Researcher: A methionine sits at the end of a helix in this site, an oily, flexible side chain with charged residues close by. The target is the ATPase inhibitor subunit zeta from Skermanella, possibly just one domain of it.

Target sequence: MYPSTERQNGIEAQFSLGQQLLFRAQVRRARRLAAWAAGKRRLTPSQASEYADVLVGLQMEPRGNRLIVDRVYLDLVRDGLDMPRALVEREAEHLLTLAEAEIGEAGAPAPRHALA

Starting minibinder, 91 residues: MSKRERLERAARDLEEAIATLEAARRRGRPDPRMLEMLRRAIEFLLRSVAQIDPALVPFEEEYASPSANLSEAISALRRFYREVRRRAAEA

Co-folded model of the target and the binder:
Amino acid sequence: MYPSTERQNGIEAQFSLGQQLLFRAQVRRARRLAAWAAGKRRLTPSQASEYADVLVGLQMEPRGNRLIVDRVYLDLVRDGLDMPRALVEREAEHLLTLAEAEIGEAGAPAPRHALA
Amino acid sequence: MSKRERLERAARDLEEAIATLEAARRRGRPDPRMLEMLRRAIEFLLRSVAQIDPALVPFEEEYASPSANLSEAISALRRFYREVRRRAAEA
């Protein structure tokens, strides 16, 4: 993906684009972490949707990256699931990596897709 | 990707952005820095969509209204989202 010179806006604009893409990846990660936890918690689809909204809202708060992991860990423990916090952290990092790849592939400039 | 496929992906990205704004509104206490980052990400997304289909440029201006509160921003994005969906179906 190319922040195409940020249309020649310079290096500051390029870092700004990278921050925007990372932010989108973090939000997508929050939503997917909620879906992952919802599966383990056996939530209904409606409950899973509400859970995703909760985590996305937490992502928008200060220290959202930490808040979403803490919340998922707490909820899994409260439901009686034996889940170390470190496993939740690793899943969150894994999902962020996947989200970054997806968003970089689809970024504002037309990134290469599989057929190209 | 075809124009239709690019518009469909853009619609999914817009839907994600709208859902994020709604979640922030429901929490009532979003970090102003996170809201500004979200706003910038949305603006970038809208410009990208306008490059795919220039007929969408006027709808981008509705979102950029300086008087928009969060609910107005969400409403404007939902109108933009519907138009992107319509253009994708026609592409």
């Amino acid at each position: 993906m190319y922040p195409s010179t940020e249309r020649q806006n310079g290096i500051e604009a390029q870092f700004s684009l990278g921050q925007q893409l990372l932010f989108r990846a973090q939000v997508r990660r929050a939503r997917r972490l909620a879906a992952w936890a919802a599966g383990k918690r056996r939530l209904t689809p409606s409950q899973a949707s509400e859970y995703a909204d909760v985590l996305v809202g937490l992502q928008m708060e200060p220290r959202g990256n930490r808040l979403i992991v803490d919340r998922v860990y707490l909820d899994l423990v409260r439901d009686g699931l034996d889940m170390p916090r470190a496993l939740v952290e690793r899943e969150a990092e894994h999902l962020l990596t996947l989200a970054e790849a997806e968003i970089g592939e689809a970024g504002a400039p037309a990134p290469r897709h599989a057929l190209a | 990707m075809s124009k239709r496929e690019r518009l469909e992906r853009a619609a999914r990205d817009l839907e994600e952005a709208i859902a994020t704004l709604e979640a922030a509104r429901r929490r009532g206490r979003p970090d102003p820095r996170m809201l500004e980052m979200l706003r910038r990400a949305i603006e970038f997304l809208l410009r990208s969509v306008a490059q795919i289909d220039p007929a969408l440029v006027p709808f981008e201006e509705e979102y950029a209204s300086p008087s928009a509160n969060l609910s107005e921003a969400i409403s404007a994005l939902r109108r933009f989202y519907r138009e992107v969906r319509r253009r994708a179906a026609e592409a």

How does the binder meet it?

Modeller: Every structure and outcome here comes from computation, not measurement. The binder's first two helices lie across the target's Met60, Phe23 and neighbouring arginines. Each step mutates the binder, starting from the best design so far, the parent.

Researcher: Take M1T and E16W. Met1 has no steady contact, while Glu16, in helix 1, forms a salt bridge with target Arg28. How do you rate the pair?

Modeller: Very harmful to binding, most likely. Thr1 stays uninvolved and Trp16 packs against target Phe23, Arg24 and Val27. The binder shifts, and its Asp13 also loses Arg28. Bulk seems a poor substitute for charge pairing here.

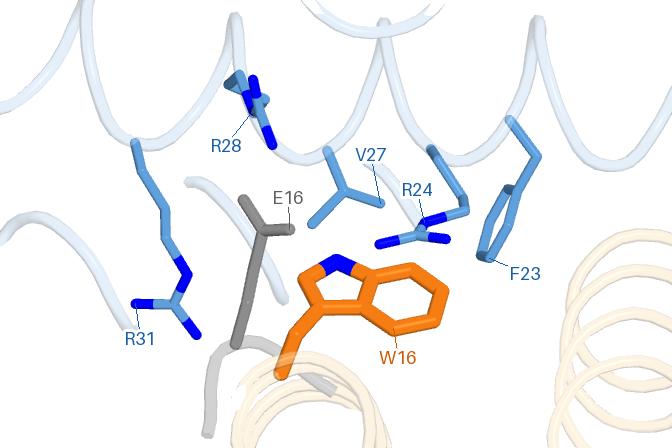
E16W near target Phe23, Arg24, Val27, Arg28 and Arg31, with the old side chain gray, the new orange and target residues blue. In every panel, a dashed line is a polar contact in that particular model; the text follows the consensus of the predictions, so the two can differ.

Researcher: What happens with R26Q and A41G? Arg26 in helix 1 pairs with target Asp53, and Ala41 in helix 2 rests against target Arg24.

Modeller: Predicted binding falls sharply, and no reliable pose emerges. Glycine may loosen the helix where it meets the target, though the mutations cannot be separated.

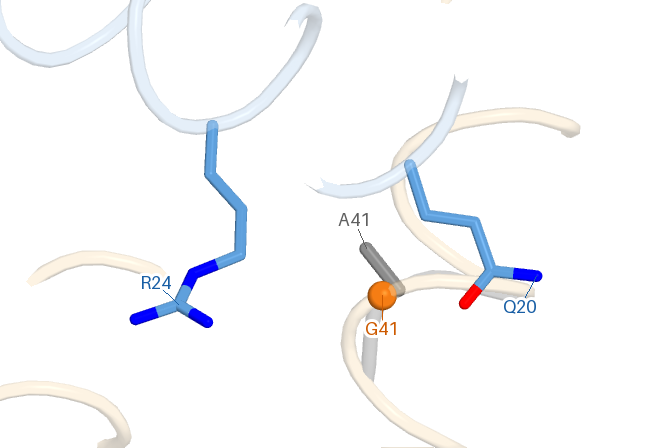
A41G, laid onto the parent's pose, beside target Gln20 and Arg24.

Researcher: M1S and R26N again change the free end and the partner of target Asp53. Stronger or weaker?

Modeller: Predicted to be weaker. Neither new residue holds a contact. The binder shifts, gaining target Arg31 and Leu21 but losing Ala106. These exchanges leave the cause unclear.

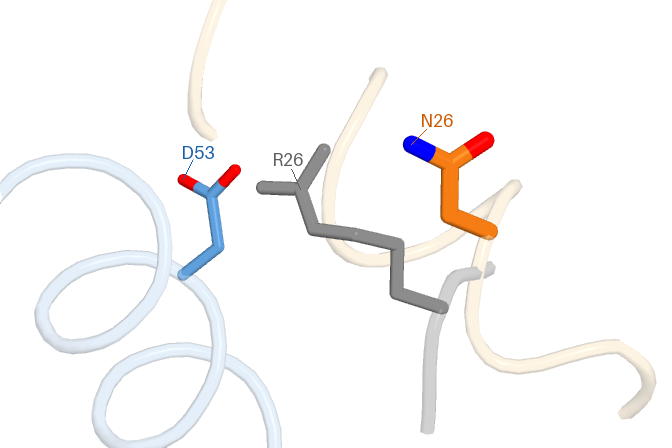
R26N beside target Asp53.

Researcher: L38F and S48A are both in helix 2. Leu38 packs against target Phe23 and Met60, and Ser48 has no regular partner. Does this variant bind more tightly?

Modeller: No, far less tightly in the prediction, with no dependable placement. A rigid ring may not fit where leucine does.

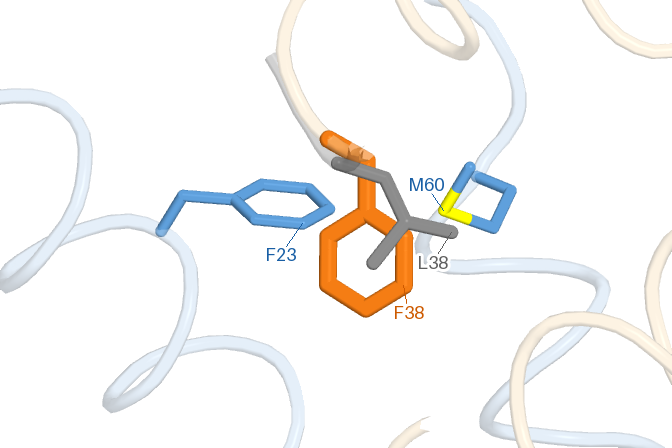
L38F, laid onto the parent's pose, with target Phe23 and Met60.

Researcher: Suppose someone swaps in D13Q and Q51W. Asp13 in helix 1 bridges target Arg24 and Arg28, while Gln51 in helix 2 is free. An upgrade?

Modeller: No, a large predicted downgrade, and the complex is too uncertain to read. Removing the negative charge facing two arginines is a plausible cause, though the tryptophan could contribute.

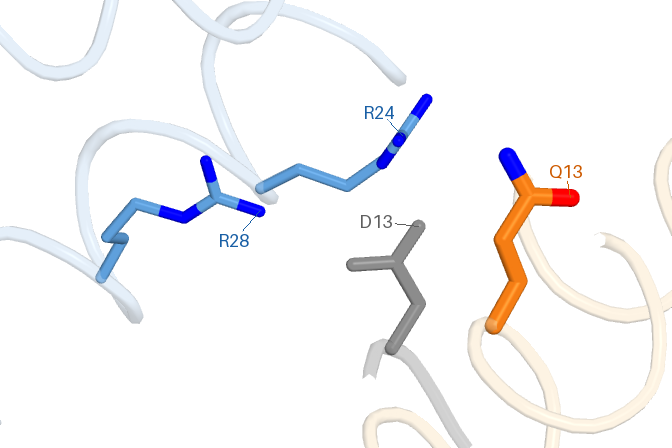
D13Q with target Arg24 and Arg28.

Researcher: Rate T20N with M37W. Thr20 in helix 1 sits against target Val27, Val56 and Met60, and Met37 in helix 2 against Gln19, Gln20 and Phe23.

Modeller: Strongly harmful, most likely. Asn20 trades its packing for a hydrogen bond to target Arg31. Trp37 keeps the old partners and adds Met60, but the binder moves, and its Arg27 loses a salt bridge to target Glu61. The hydrophobic centre may tolerate added polarity or bulk poorly.

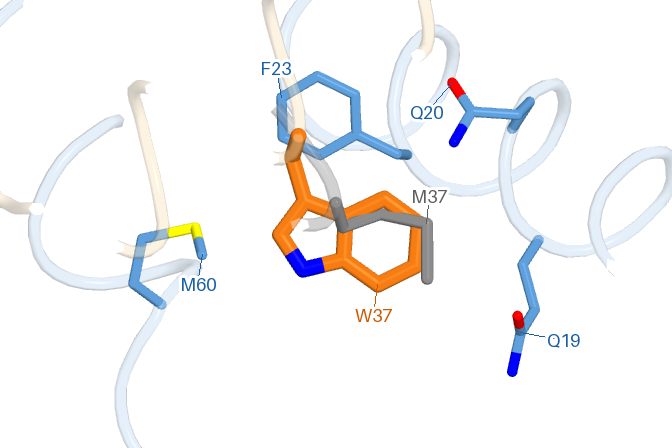
M37W among target Gln19, Gln20, Phe23 and Met60.

Researcher: What happens with F44Q and R87L? Phe44 in helix 2 touches target Leu17 and Ala108. Arg87, in helix 4, touches nothing on the target.

Modeller: Binding likely goes up, and this becomes the parent. Gln44 keeps Leu17 alone, Leu87 makes no contact, and the binder's Met37 and Arg40 each lose one. The contacts do not explain the gain. Perhaps this edge suits a slimmer, polar residue, or Leu87 helps the fold.

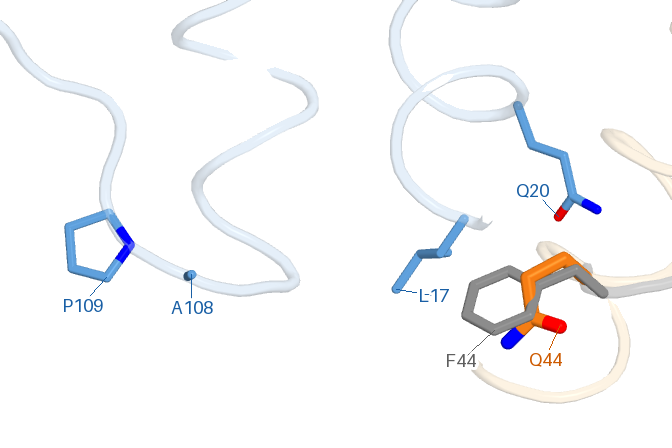
F44Q with target Leu17, Gln20, Ala108 and Pro109.

Researcher: Now D31S and A41L. Asp31, in the loop between the first two helices, touches target Pro62, and Ala41 lies against Gln20 and Arg24. Stronger or weaker?

Modeller: Much weaker, as modelled. Ser31 loses its contact. Leu41 reaches target Phe23 and Arg24, while the binder's Leu38 comes off Met60. The larger side chain may prop the helices apart.

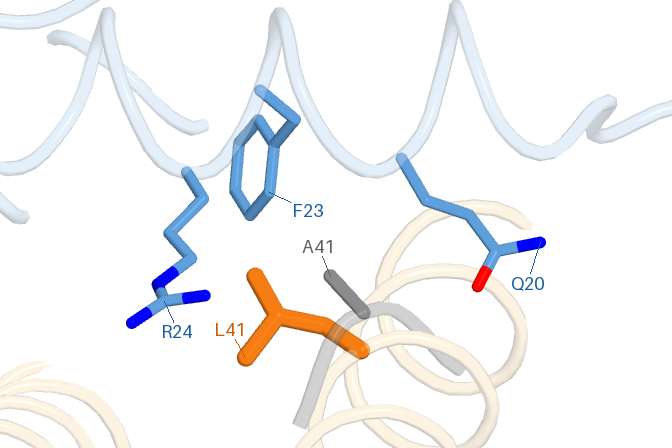
A41L against target Gln20, Phe23 and Arg24.

Researcher: In this parent, Arg9 in helix 1 pairs with target Glu105 and hydrogen-bonds to the Glu102 backbone. Leu35 in helix 2 grazes target Met60. Do R9K and L35N tighten binding?

Modeller: No, it is expected to be far looser. Asn35 has no partner, and Lys9 loses both interactions and lies near the positive target Arg28. Lysine keeps the charge but may lack arginine's reach and hydrogen-bonding geometry.

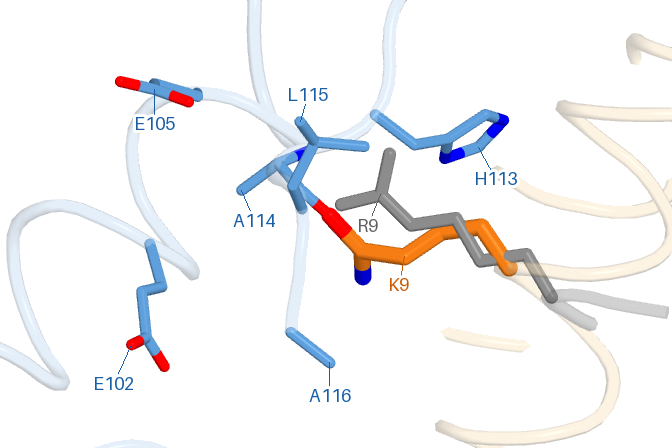
R9K with target Glu102, Glu105 and His113 through Ala116.

Researcher: Suppose A19G and R40Q go in. Ala19 in helix 1 skims target Arg31. Arg40 in helix 2 packs against target Phe15 and hydrogen-bonds to the Ala13 backbone. An upgrade?

Modeller: Yes, a predicted upgrade, and both carry forward. Gln40 keeps Phe15 and now packs against and hydrogen-bonds to target Gln20. Gly19 still only skims Arg31, but the binder's Glu16 gains a backbone hydrogen bond to that arginine. Matching amides and a closer approach by helix 1 could each help.

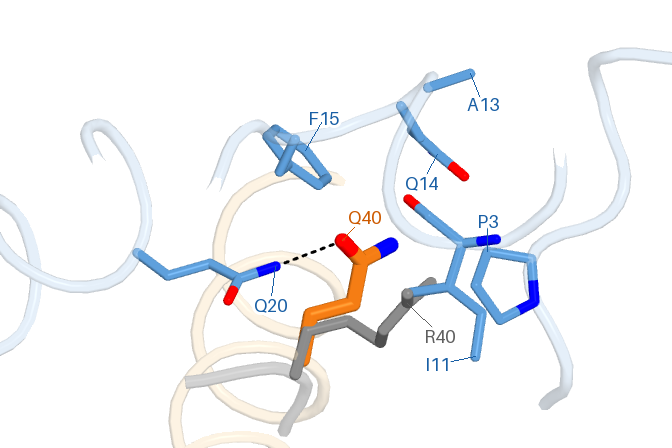
R40Q with target Ala13, Gln14, Phe15 and Gln20.

Researcher: How do you rate L35M and E36R? Leu35 makes slight contact with target Met60, and its neighbour Glu36 lies against target Phe15.

Modeller: Neutral for binding, most likely, so the parent stays. Met35 reaches target Tyr2 and Arg36 reaches Glu12. Contacts near the target's probably mobile N-terminus may be worth little.

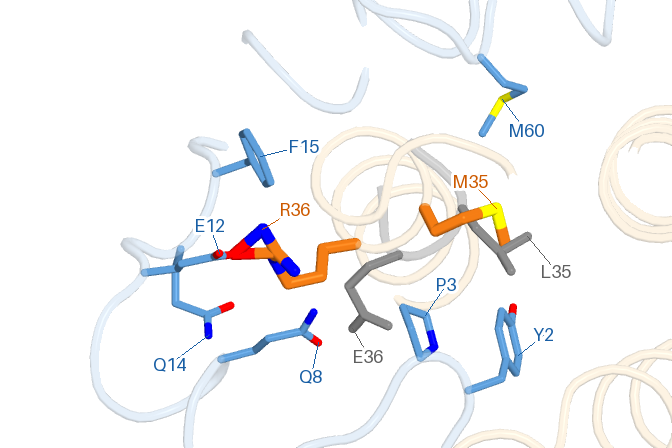
L35M and E36R with target Tyr2, Glu12, Phe15 and Met60.

Researcher: What happens with L35Y and L38Q? Leu35 is at the fringe of target Met60, while Leu38 presses on both Met60 and Phe23.

Modeller: Binding likely goes down. Tyr35 and Gln38 keep the same partners, so the likely issue is chemistry: a polar amide against two oily side chains is hard to satisfy.

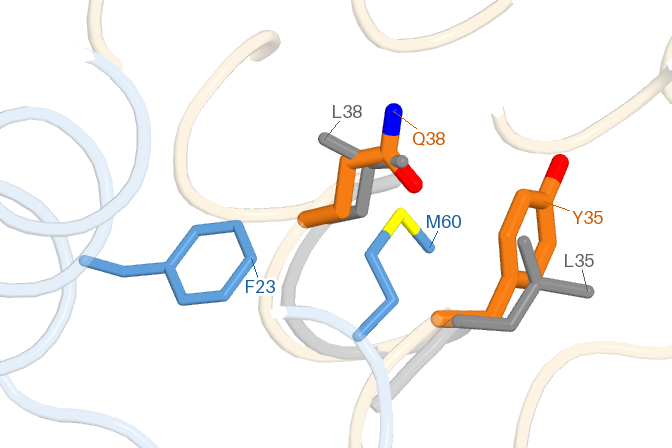
L38Q and L35Y with target Phe23 and Met60.

Researcher: Take A23N and Q44T. Ala23 in helix 1 sits on target Val56, and Gln44 on Leu17. Stronger or weaker?

Modeller: Far weaker by prediction, without a trustworthy pose. Asparagine may crowd the valine, and threonine may be too short to reach the leucine. Both are also poorer helix formers.

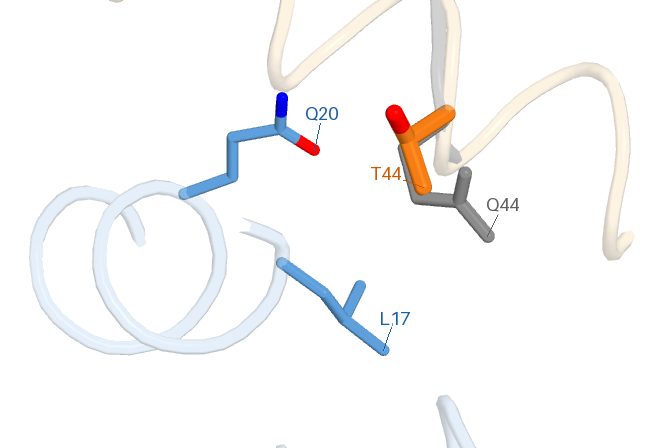
Q44T, laid onto the parent's pose, with target Leu17 and Gln20.

Researcher: Leu45 in helix 2 just brushes target Arg24, and Ala68 lies in a loop without target contact. Do L45Y and A68S give tighter binding?

Modeller: No, the computed binding is much looser and the placement uncertain. Such slight contacts cannot explain it, though tyrosine might disturb the binder's own packing.

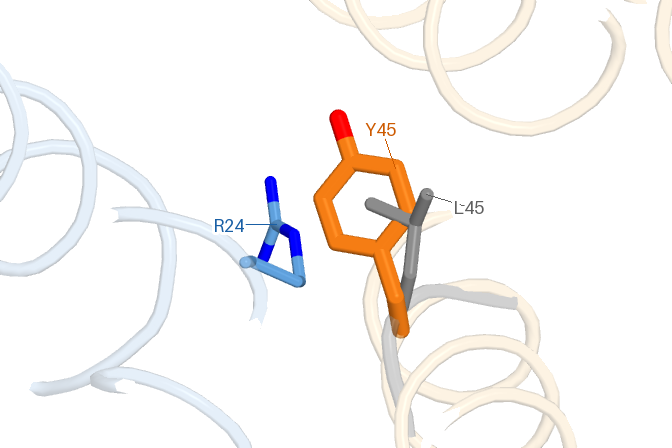
L45Y, laid onto the parent's pose, near target Arg24.

Researcher: Suppose we take R26A and R39M. Arg26 has its salt bridge to target Asp53, and Arg39 in helix 2 touches target Pro3. An upgrade?

Modeller: No, the prediction is more of a wash, and the parent stays. The pose shifts, Ala26 touches nothing and Met39 grazes target Arg7. The Asp53 bridge appears dispensable here, so its loss alone probably does not account for the earlier results at position 26.

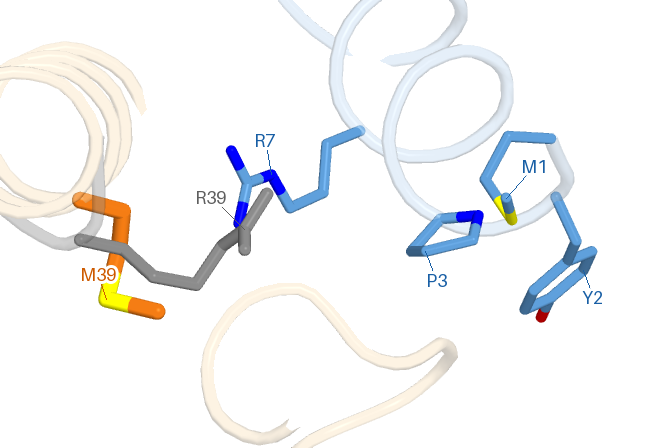
R39M with target Met1, Tyr2, Pro3 and Arg7.

Researcher: Q40R and Q44F restore two starting residues. Gln40 holds target Phe15 and Gln20, and Gln44 touches Leu17. Your rating?

Modeller: Harmful to binding, most likely. Phe44 touches more of the target, namely Leu17, Leu21 and Pro109, but Arg40 loses Phe15 and the hydrogen bond to Gln20. Since Gly19 and Leu87 remain, this supports the glutamines as a pair, without dividing the credit.

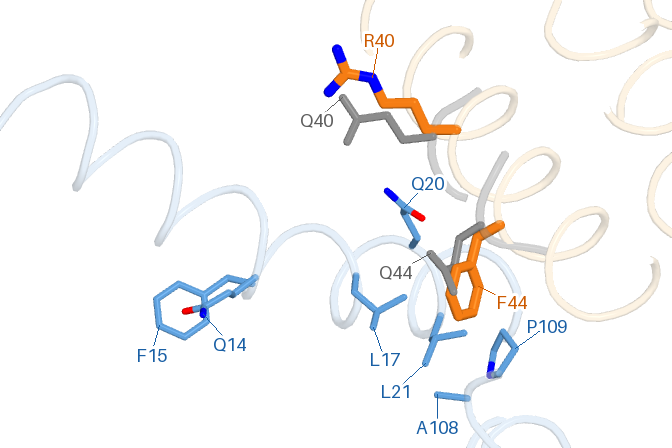
Q40R and Q44F with target Phe15, Leu17, Gln20, Leu21 and Pro109.

Researcher: What happens with M37T and A41Q? Met37 spans target Phe15, Gln19 and Phe23, and Ala41 nestles against Gln20 and Arg24.

Modeller: Binding likely drops steeply. Thr37 touches target Gln20 and Phe23, and Gln41 only Arg24. The binder shifts, pulling its Leu38 off Met60 and its Gln44 off Leu17. Shortening one side chain while lengthening the other probably unseats helix 2.

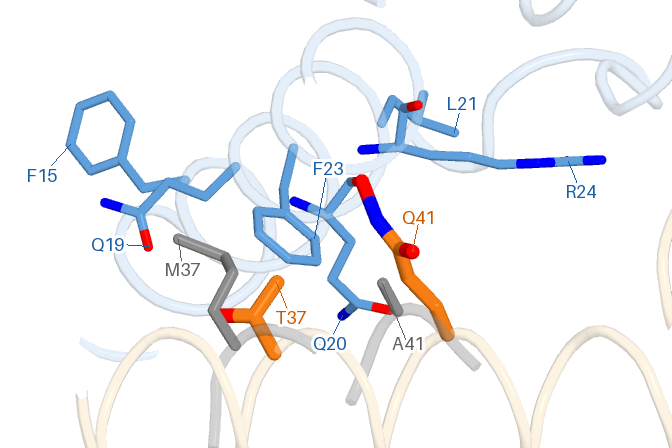
M37T and A41Q with target Phe15, Gln19, Gln20, Phe23 and Arg24.

Researcher: Consider M34I and P66A. Met34 in helix 2 packs against target Phe23 and Met60, and Pro66, in a loop, skims target Tyr2. Stronger or weaker?

Modeller: Predicted to be much weaker. Ala66 has no contact and Ile34 keeps only Met60. The pose moves, and the binder's Leu38 loses Met60. Branched isoleucine may lack methionine's reach, though removing the proline could also alter the fold.

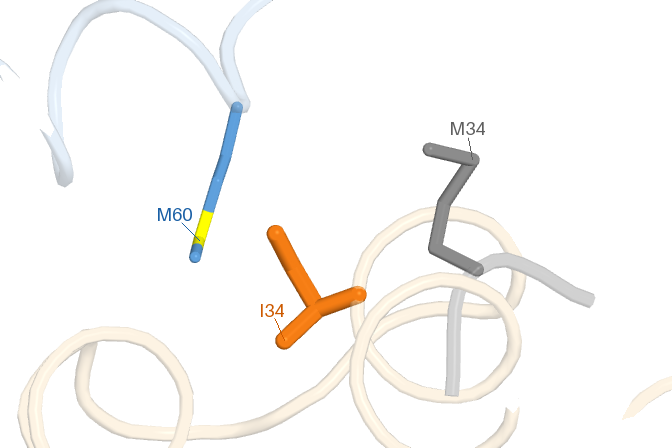
M34I beside target Met60, with the parent laid onto the new pose.

Researcher: Which design comes out best?

Modeller: The one carrying A19G, R40Q, F44Q and R87L. It is predicted to bind better than the start, with a confidently modelled interface.

Final sequence: MSKRERLERAARDLEEAIGTLEAARRRGRPDPRMLEMLRQAIEQLLRSVAQIDPALVPFEEEYASPSANLSEAISALRRFYREVRRLAAEA

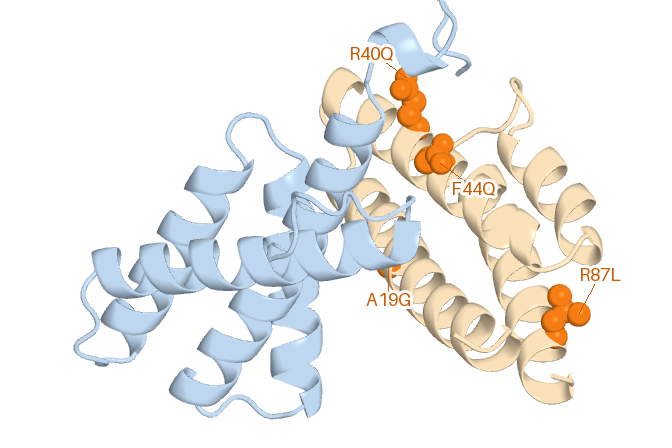
The final complex, with the target pale blue, the binder pale orange and side chains that differ from the start as orange spheres.

Researcher: What does this target want from a binder?

Modeller: Mutations came in pairs, so single positions remain inferences. The predictions favor flexible hydrophobic side chains over target Phe23 and Met60, supplied by the binder's Met34, Met37 and Leu38. They favor small residues where the helices come close: Thr20 and Ala23 against target Val56, and Ala41 against Gln20 and Arg24.

Around that centre, they favor acidic Asp13 and Glu16 facing target Arg24 and Arg28, arginine at binder position 9, and glutamines at 40 and 44 beside target Gln20 and Leu17. The binder's Arg27 keeps its salt bridge to target Glu61, though it is never varied. Binder positions 26, 36 and 39 look more forgiving.

The predictions argue against removing those acids, putting large rings or polar residues in the hydrophobic centre, and changing Ala41 in either direction. A side chain that touches more of the target is no gain if it displaces its neighbours.